The site on this target, a carrier domain-containing protein from Streptomyces filamentosus, poses a problem of mixed chemistry. Its helices present leucines, alanines and a valine alongside several acidic side chains and an arginine, with loops at the edges. A binder has to cover nonpolar surface without stranding the charges next to it.

Target sequence: MTPSPRSATAAPTQEEATALVAGLLARLLELSPQDVDPGIPVSAYGIDSATSTLLAHEIEDACGIAVDLELLLGGPTVAEIAAEVTAGSRPARP

The starting binder is a nanobody, numbered sequentially along its chain: QVQLQESGGGLVQAGGSLRLSCAASGNLSDFDSVGWYRQAPGKEREFVAGIVLGVFTNYADSVKGRFTISRDNAKNTVYLQMNSLKPEDTAVYYCAVSNSVRVRDPRAADYWGQGTQVTVSS

Folding the sequences together gives this model.
Amino acid sequence: MTPSPRSATAAPTQEEATALVAGLLARLLELSPQDVDPGIPVSAYGIDSATSTLLAHEIEDACGIAVDLELLLGGPTVAEIAAEVTAGSRPARP
Amino acid sequence: QVQLQESGGGLVQAGGSLRLSCAASGNLSDFDSVGWYRQAPGKEREFVAGIVLGVFTNYADSVKGRFTISRDNAKNTVYLQMNSLKPEDTAVYYCAVSNSVRVRDPRAADYWGQGTQVTVSS
Repeated sequence: MTPSPRSATAAPTQEEATALVAGLLARLLELSPQDVDPGIPVSAYGIDSATSTLLAHEIEDACGIAVDLELLLGGPTVAEIAAEVTAGSRPARP
Repeated sequence: QVQLQESGGGLVQAGGSLRLSCAASGNLSDFDSVGWYRQAPGKEREFVAGIVLGVFTNYADSVKGRFTISRDNAKNTVYLQMNSLKPEDTAVYYCAVSNSVRVRDPRAADYWGQGTQVTVSS
């Protein structure tokens, strides 16, 4: 039985967003998702500005949430990128 | 190449529930995304719910809190649990798979099922 995804009322979990971002990064770098450590900076994988731009586009394509390219160019961890995805899906405050 | 077959549609009163199934002849893991879409008469096909890379779920705003997408890898089947159904949910529901992560865009879908009718009476 496949794991059930989160319910439709909930924002994506940090775990779901981390798995997505790690999977997208692994595809761009031709790595297995298991080779991506969410706790180290993406710069450790040798990501350049072109790959950062592709990653930002793929995240938006995958989840409808725009991630700031300036964040990605700063060398965040996968976990930090996933936190932006999670935050971007929350309802706006009044 | 894959063939997709939806089932589980029918007539239901408002407030009721239905569970749709989409059985695939090929391995769903070979695709980057799988989704449910719907088309009401006179309207364009619209995104309902989808799974990207097997790990991330998406929902249209109109179904959040009421619908849940899931996948059973052993049965190579995707489900859509539809609760608290409303008359505006009346449509033909399709499943589709794609070699892209753009699950929210029906134009990115590569293979479509034949559809199953869902009719919600008031």

All structures and outcomes here are computed predictions, not measurements. Each step applies one or two swaps to the running best and is compared with it.

## Step 1: positions 56 and 59

With F56W/Y59I in CDR2, the nanobody is predicted to bind better than the starting design. W56 lies against the same target residues as the phenylalanine did: P12, E16, A17, L20, C63 and V85. I59 only grazes target A8, where the tyrosine packed. Elsewhere, binder G65 loses its backbone hydrogen bond with A8, and binder R104 gains a hydrogen bond to the backbone of target E60.

The larger indole may fill this mostly nonpolar patch more completely, but the swaps come together and neither can take the credit. Both are carried forward.

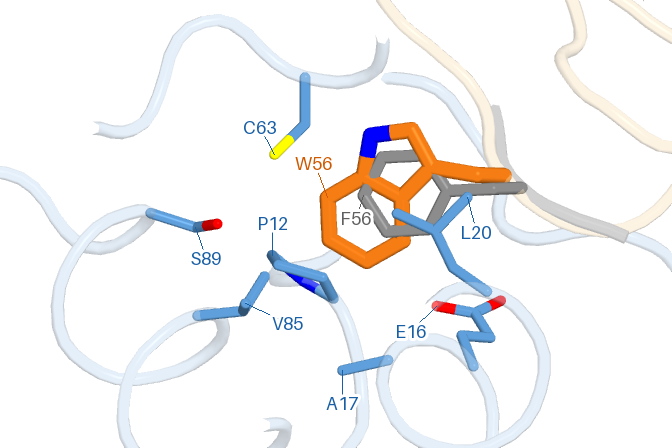
F56W among target P12, E16, A17, L20, C63, V85 and S89, with the old side chain in gray, the new one in orange and target residues in blue. The close-ups each come from a single predicted structure, whose polar contacts are dashed; some don't hold up in repeat predictions, and the text doesn't count them.

## Step 2: positions 58 and 102

N58R/R102K is predicted to bind much worse. In the running best, N58 of CDR2 hydrogen bonds to the backbone of target A62, and R102 of CDR3 rests against target D61. The model cannot place the variant with confidence, so its contacts are unknown. Lysine keeps the charge at 102, while arginine may be too long to replace the amide at 58, but either swap could be responsible.

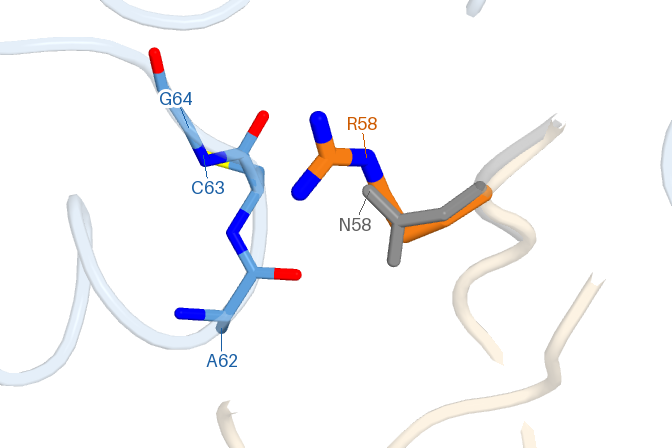
N58R near target A62, C63 and G64, with the variant laid onto the earlier design's pose.

## Step 3: position 55

The single CDR2 swap V55N is also predicted to bind much worse. Valine packs against target A19 and L20, whereas asparagine keeps only a faint contact with A19. These helix side chains offer an amide no hydrogen bond partner, which probably explains why a polar residue of similar size is such a poor substitute.

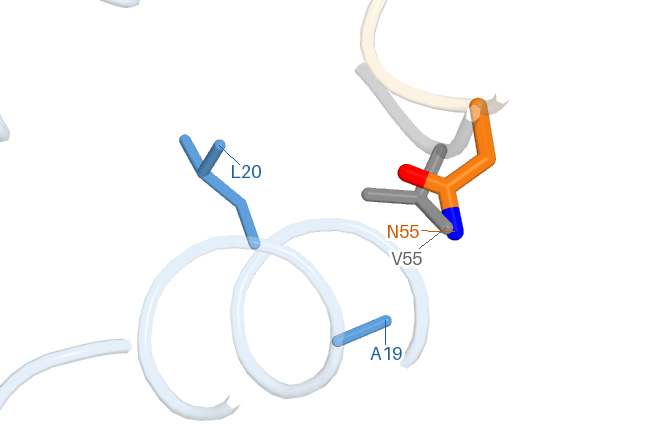
V55N beside target A19 and L20.

## Step 4: position 104

R104F, in CDR3, is predicted to bind better. The arginine's hydrogen bond to the backbone of target E60 gives way to a phenyl ring lying on target D61, C63 and G64, where a helix runs into a loop. Binder V101 also trades its contact with target D61 for one with E58.

Glycine leaves the backbone exposed, and a flat, wholly nonpolar side chain plausibly gains more by covering it than a flexible arginine gains from a surface hydrogen bond. F104 joins the running best.

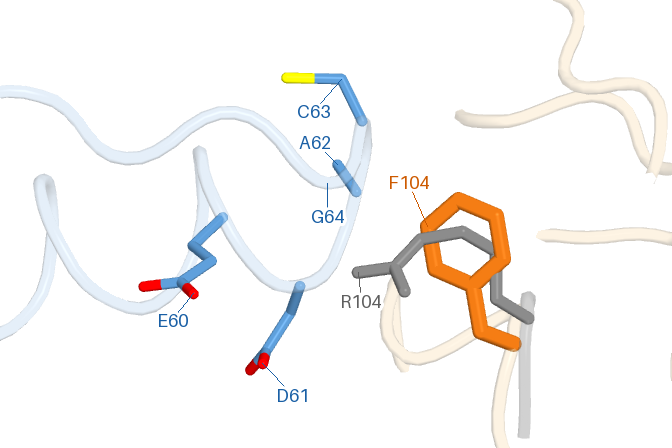
R104F against target E60, D61, A62, C63 and G64.

## Step 5: position 53

A design with L53G in CDR2 is predicted to bind much worse. The leucine sits on target G23, L24 and R27, and with glycine there is no reliable pose. Target G23 leaves room on the helix face for a side chain from the binder. Removing the leucine probably leaves that space empty and may also loosen the loop.

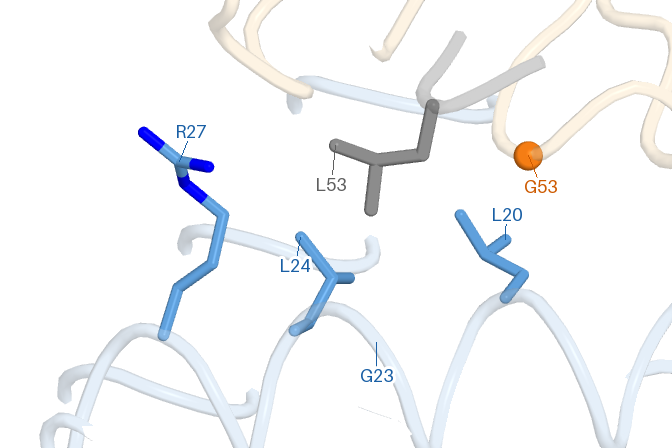
L53G opposite target L20, G23, L24 and R27.

## Step 6: positions 102 and 103

The neighboring CDR3 swaps R102I/V103K give a design predicted to bind much worse. I102 hardly reaches target D61, against which the arginine packed. Position 103 gains: valine only brushed target D61 and A62, while lysine packs on D61 and forms a backbone-to-backbone hydrogen bond with it.

However, binder F104 loses its contacts with target D61, C63 and G64. The loop appears to rearrange at the ring's expense, though which swap drives this is unresolved.

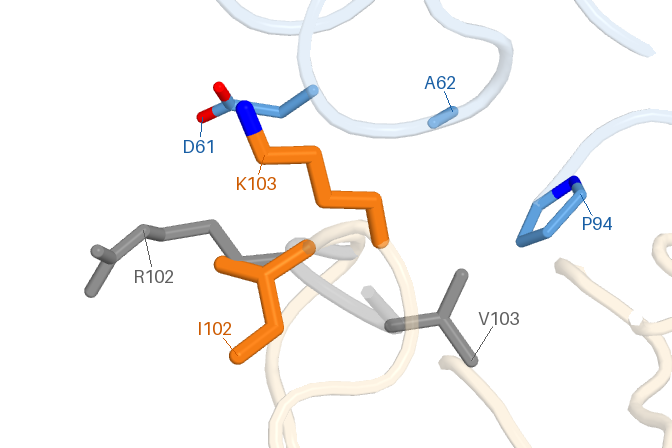
V103K and R102I with target D61, A62 and P94.

## Step 7: position 99

N99S in CDR3 is predicted to bind about as well as the running best. Asparagine and serine alike make only marginal contact with target R27, so shortening this polar side chain seems to cost little. N99 stays.

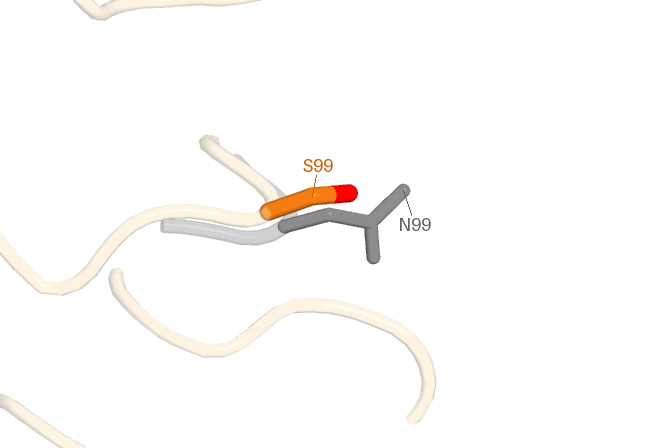
N99S, with no target residue close enough to be drawn.

## Step 8: position 104

With F104Y, the nanobody is predicted to bind worse. Phenylalanine covers target D61, C63 and G64, but tyrosine holds only C63. The added hydroxyl may be hard to fit or to satisfy here, pushing the ring out of place. Being aromatic is apparently not enough at this position.

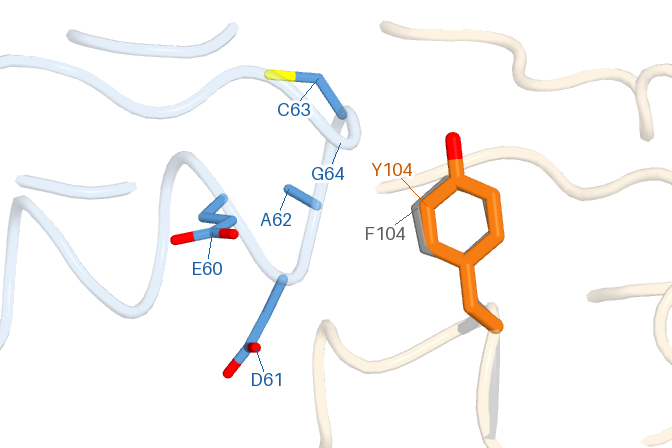
F104Y next to target E60, D61, A62, C63 and G64.

## Step 9: positions 32 and 100

D32H/S100W is predicted to bind much worse. Before the swaps, D32 in CDR1 forms a salt bridge with target R27, and S100 in CDR3 has no consistent contact. Afterward, the placement of the nanobody is uncertain. Histidine gives up the negative charge and tryptophan adds considerable bulk, and this step cannot separate those effects.

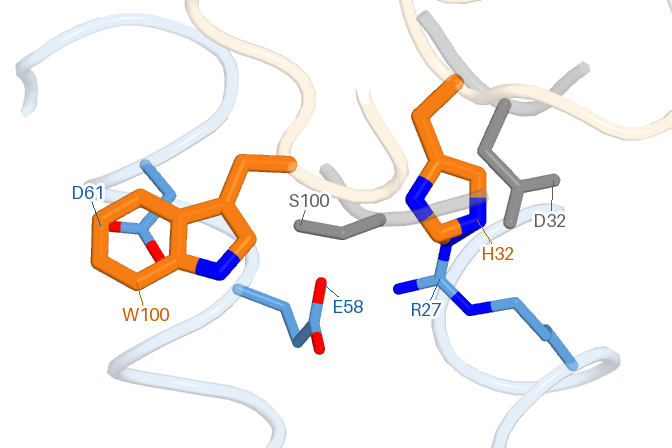
D32H and S100W with target R27, E58 and D61.

## Step 10: positions 53 and 55

Together, L53Y/V55M in CDR2 are predicted to bind much worse. The original pair lies along one target helix, leucine on G23, L24 and R27 and valine on A19 and L20. The variant yields no dependable complex. Both replacements are longer and may crowd the helix, but their separate shares are not visible here.

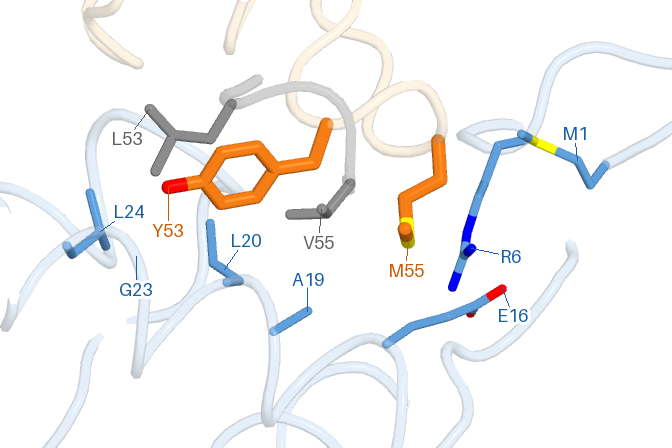
L53Y and V55M with target M1, R6, E16, A19, L20, G23 and L24.

## Step 11: position 99

N99D leaves predicted binding essentially unchanged. An aspartate could in principle pair with target R27, but it only skims that residue, as the asparagine does. The position is probably too peripheral for the charge to matter, and the running best keeps N99.

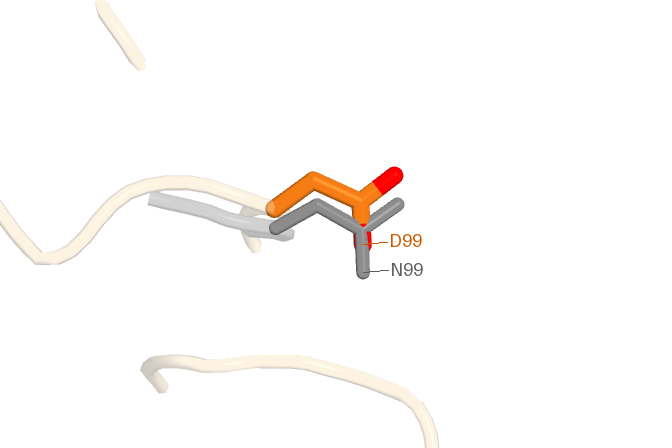
N99D, with no target residue near enough to appear.

## Step 12: positions 52 and 56

The CDR2 pair V52I/W56F is predicted to bind much worse. Valine packs on target A62, while the larger isoleucine makes only glancing contact with A62 and L20. F56 retains target P12, E16, L20 and C63 but no longer reaches A17 or V85. Binder V55 also loses target L20, and binder F104 loses target D61.

Phenylalanine did reach A17 and V85 in the starting design, so ring size alone does not explain the lost contacts. Extra bulk at 52 may unseat the loop, although neither swap is tested alone.

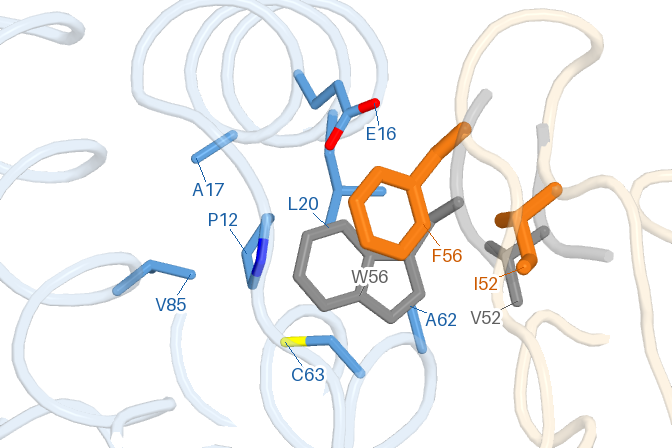
W56F and V52I among target P12, E16, A17, L20, A62, C63 and V85.

## Step 13: position 102

R102E, a charge reversal in CDR3, is predicted to bind worse. Glutamate still packs against target D61, as arginine does, but now brings a negative charge close to that aspartate. Binder F104 loses its own contact with D61. Repulsion is the likely cause, even though the arginine's modelled contact is packing and not a salt bridge.

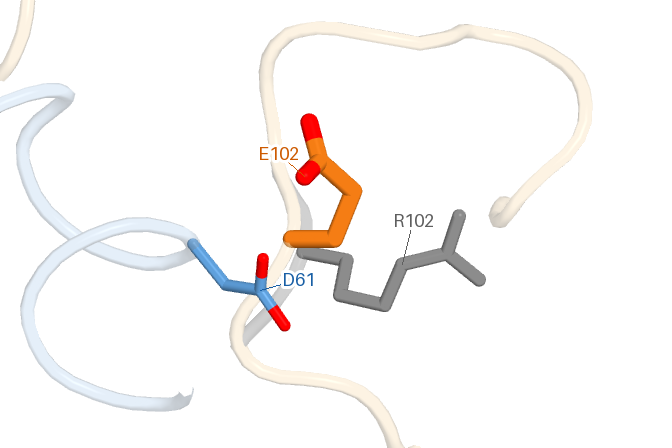
R102E beside target D61.

## Step 14: position 57

For T57I in CDR2, the prediction is a near tie. Threonine has no stable target contact in the running best, while isoleucine makes a backbone hydrogen bond to R6 in the target's N-terminal loop. That bond does not call for an isoleucine side chain, and a probably mobile tail may offer little to hold. T57 is retained.

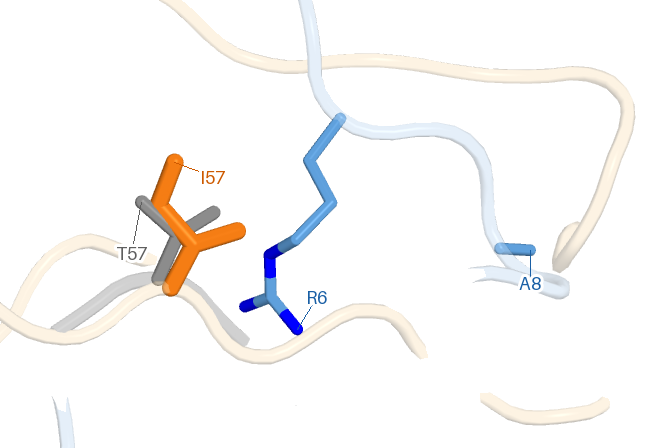
T57I near target R6 and A8.

## Step 15: positions 53 and 102

The combination L53Y/R102Y is predicted to bind much worse. It replaces the leucine on target G23, L24 and R27 and the arginine on target D61, altering CDR2 and CDR3 at once. No trustworthy pose emerges, so there are no new contacts to explain the result or assign it to one tyrosine.

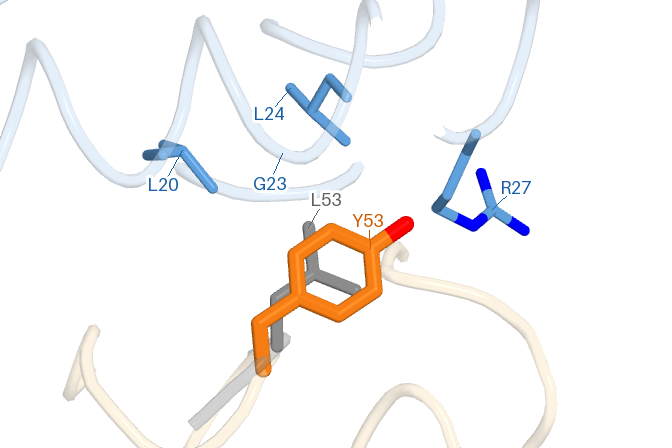
L53Y by target L20, G23, L24 and R27, with the variant laid onto the earlier design's pose.

## Step 16: position 58

On its own, N58F is predicted to bind much worse. The asparagine hydrogen bonds to the backbone of target A62, which a phenyl ring cannot do, and the variant has no convincing placement. Together with the arginine in step 2, this suggests a need for a compact polar side chain, though only the phenylalanine is tested in isolation.

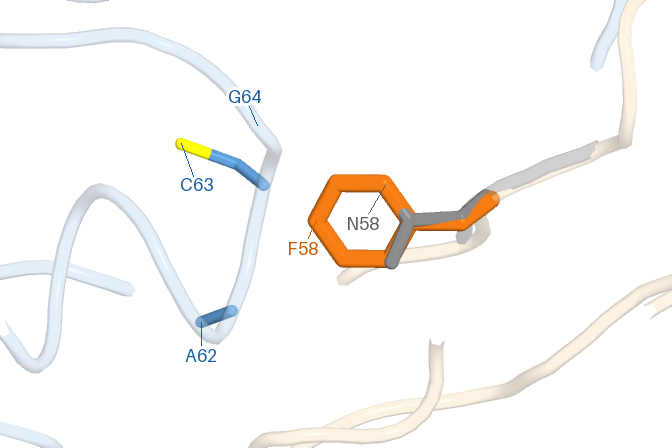
N58F near target A62, C63 and G64, with the variant superposed on the earlier design's pose.

## Step 17: position 32

A nanobody carrying D32Q is predicted to bind about the same. The salt bridge with target R27 becomes a hydrogen bond plus packing against the same arginine. A neutral partner seems sufficient, so loss of charge alone is unlikely to explain step 9. D32 remains in the running best.

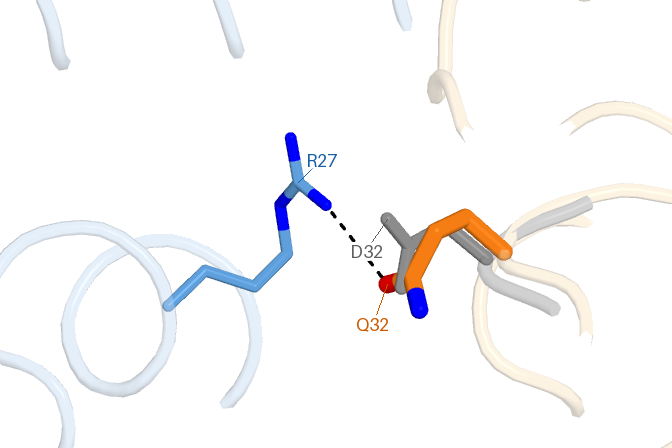
D32Q facing target R27.

## Step 18: position 53

L53Y alone is predicted to bind worse. Tyrosine keeps the leucine's contacts with target G23 and L24 but exchanges R27 for L20. Around it, binder V52 gains target L20, binder V55 loses it, and binder V101 loses target E58.

The ring appears to fit only by shifting its neighbors. The decline is milder than in steps 10 and 15, suggesting that V55M and R102Y each add harm, at least alongside this tyrosine.

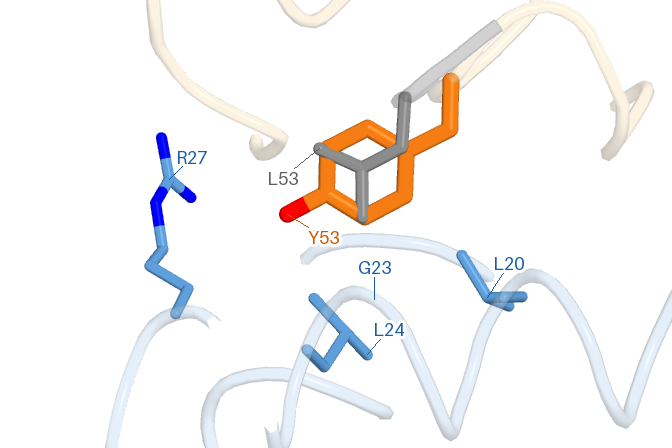
L53Y against target L20, G23, L24 and R27.

## Step 19: positions 101 and 102

With V101W/R102H in CDR3, the design is predicted to bind much worse. V101 nestles among target L24, R27, E58 and A62, and R102 lies on target D61. The variant cannot be positioned with confidence. Tryptophan may be too large for a space between helices, and histidine is shorter than arginine and mostly neutral, but neither is isolated.

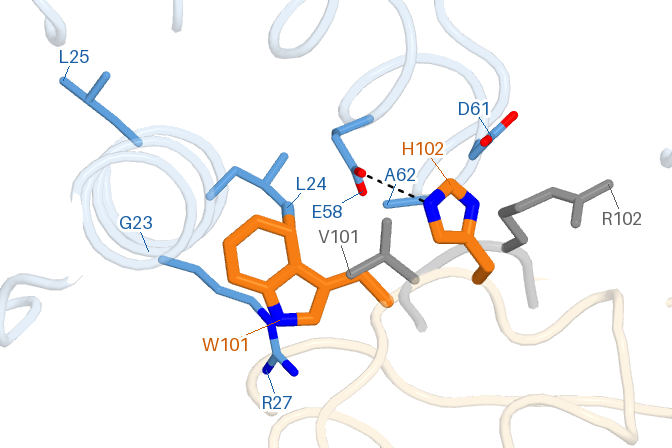
V101W and R102H with target G23, L24, L25, R27, E58, D61 and A62.

## The resulting design

The overall best is the design from step 4, carrying F56W/Y59I/R104F. It is predicted to bind much better than the start, with a confidently modelled interface.

Final sequence: QVQLQESGGGLVQAGGSLRLSCAASGNLSDFDSVGWYRQAPGKEREFVAGIVLGVWTNIADSVKGRFTISRDNAKNTVYLQMNSLKPEDTAVYYCAVSNSVRVFDPRAADYWGQGTQVTVSS

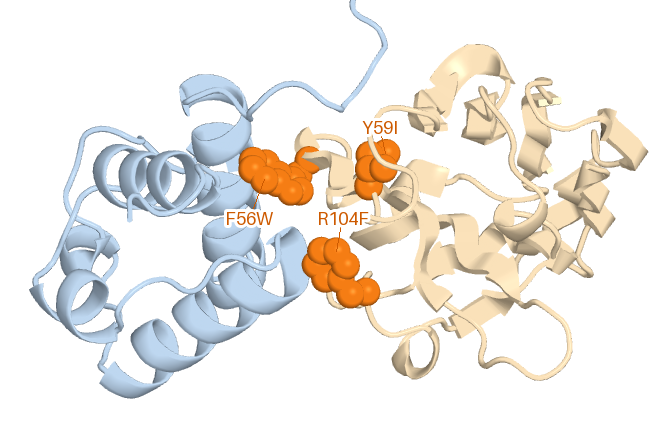
The whole final complex, with the target in pale blue, the binder in pale orange and the side chains that differ from the start as orange spheres.

## What this target wants

The predictions favor a close-fitting nonpolar face on CDR2. Binder V55 covers target A19 and L20, and binder L53 covers target G23, L24 and R27. Binder W56 spans the patch formed by target P12, E16, A17, L20, C63 and V85, although its benefit is never separated from that of I59. The valines at binder 52 and 101 meet target A62, and enlarging either, tested only in paired swaps, goes with much poorer predicted binding.

Around the end of the target helix bearing D61, the predictions favor phenylalanine at binder 104, arginine at 102, and asparagine at 58 to hydrogen bond with the backbone of target A62. Across from target R27, binder 32 can be aspartate or glutamine. Binder 57 and 99 tolerate the swaps tried without any clear gain.

On the binder, the predictions argue against an amide at 55, glycine or tyrosine at 53, a bulky side chain at 58, a negative charge at 102 and tyrosine at 104. They also give little reward for a new backbone hydrogen bond when existing packing is lost along with it.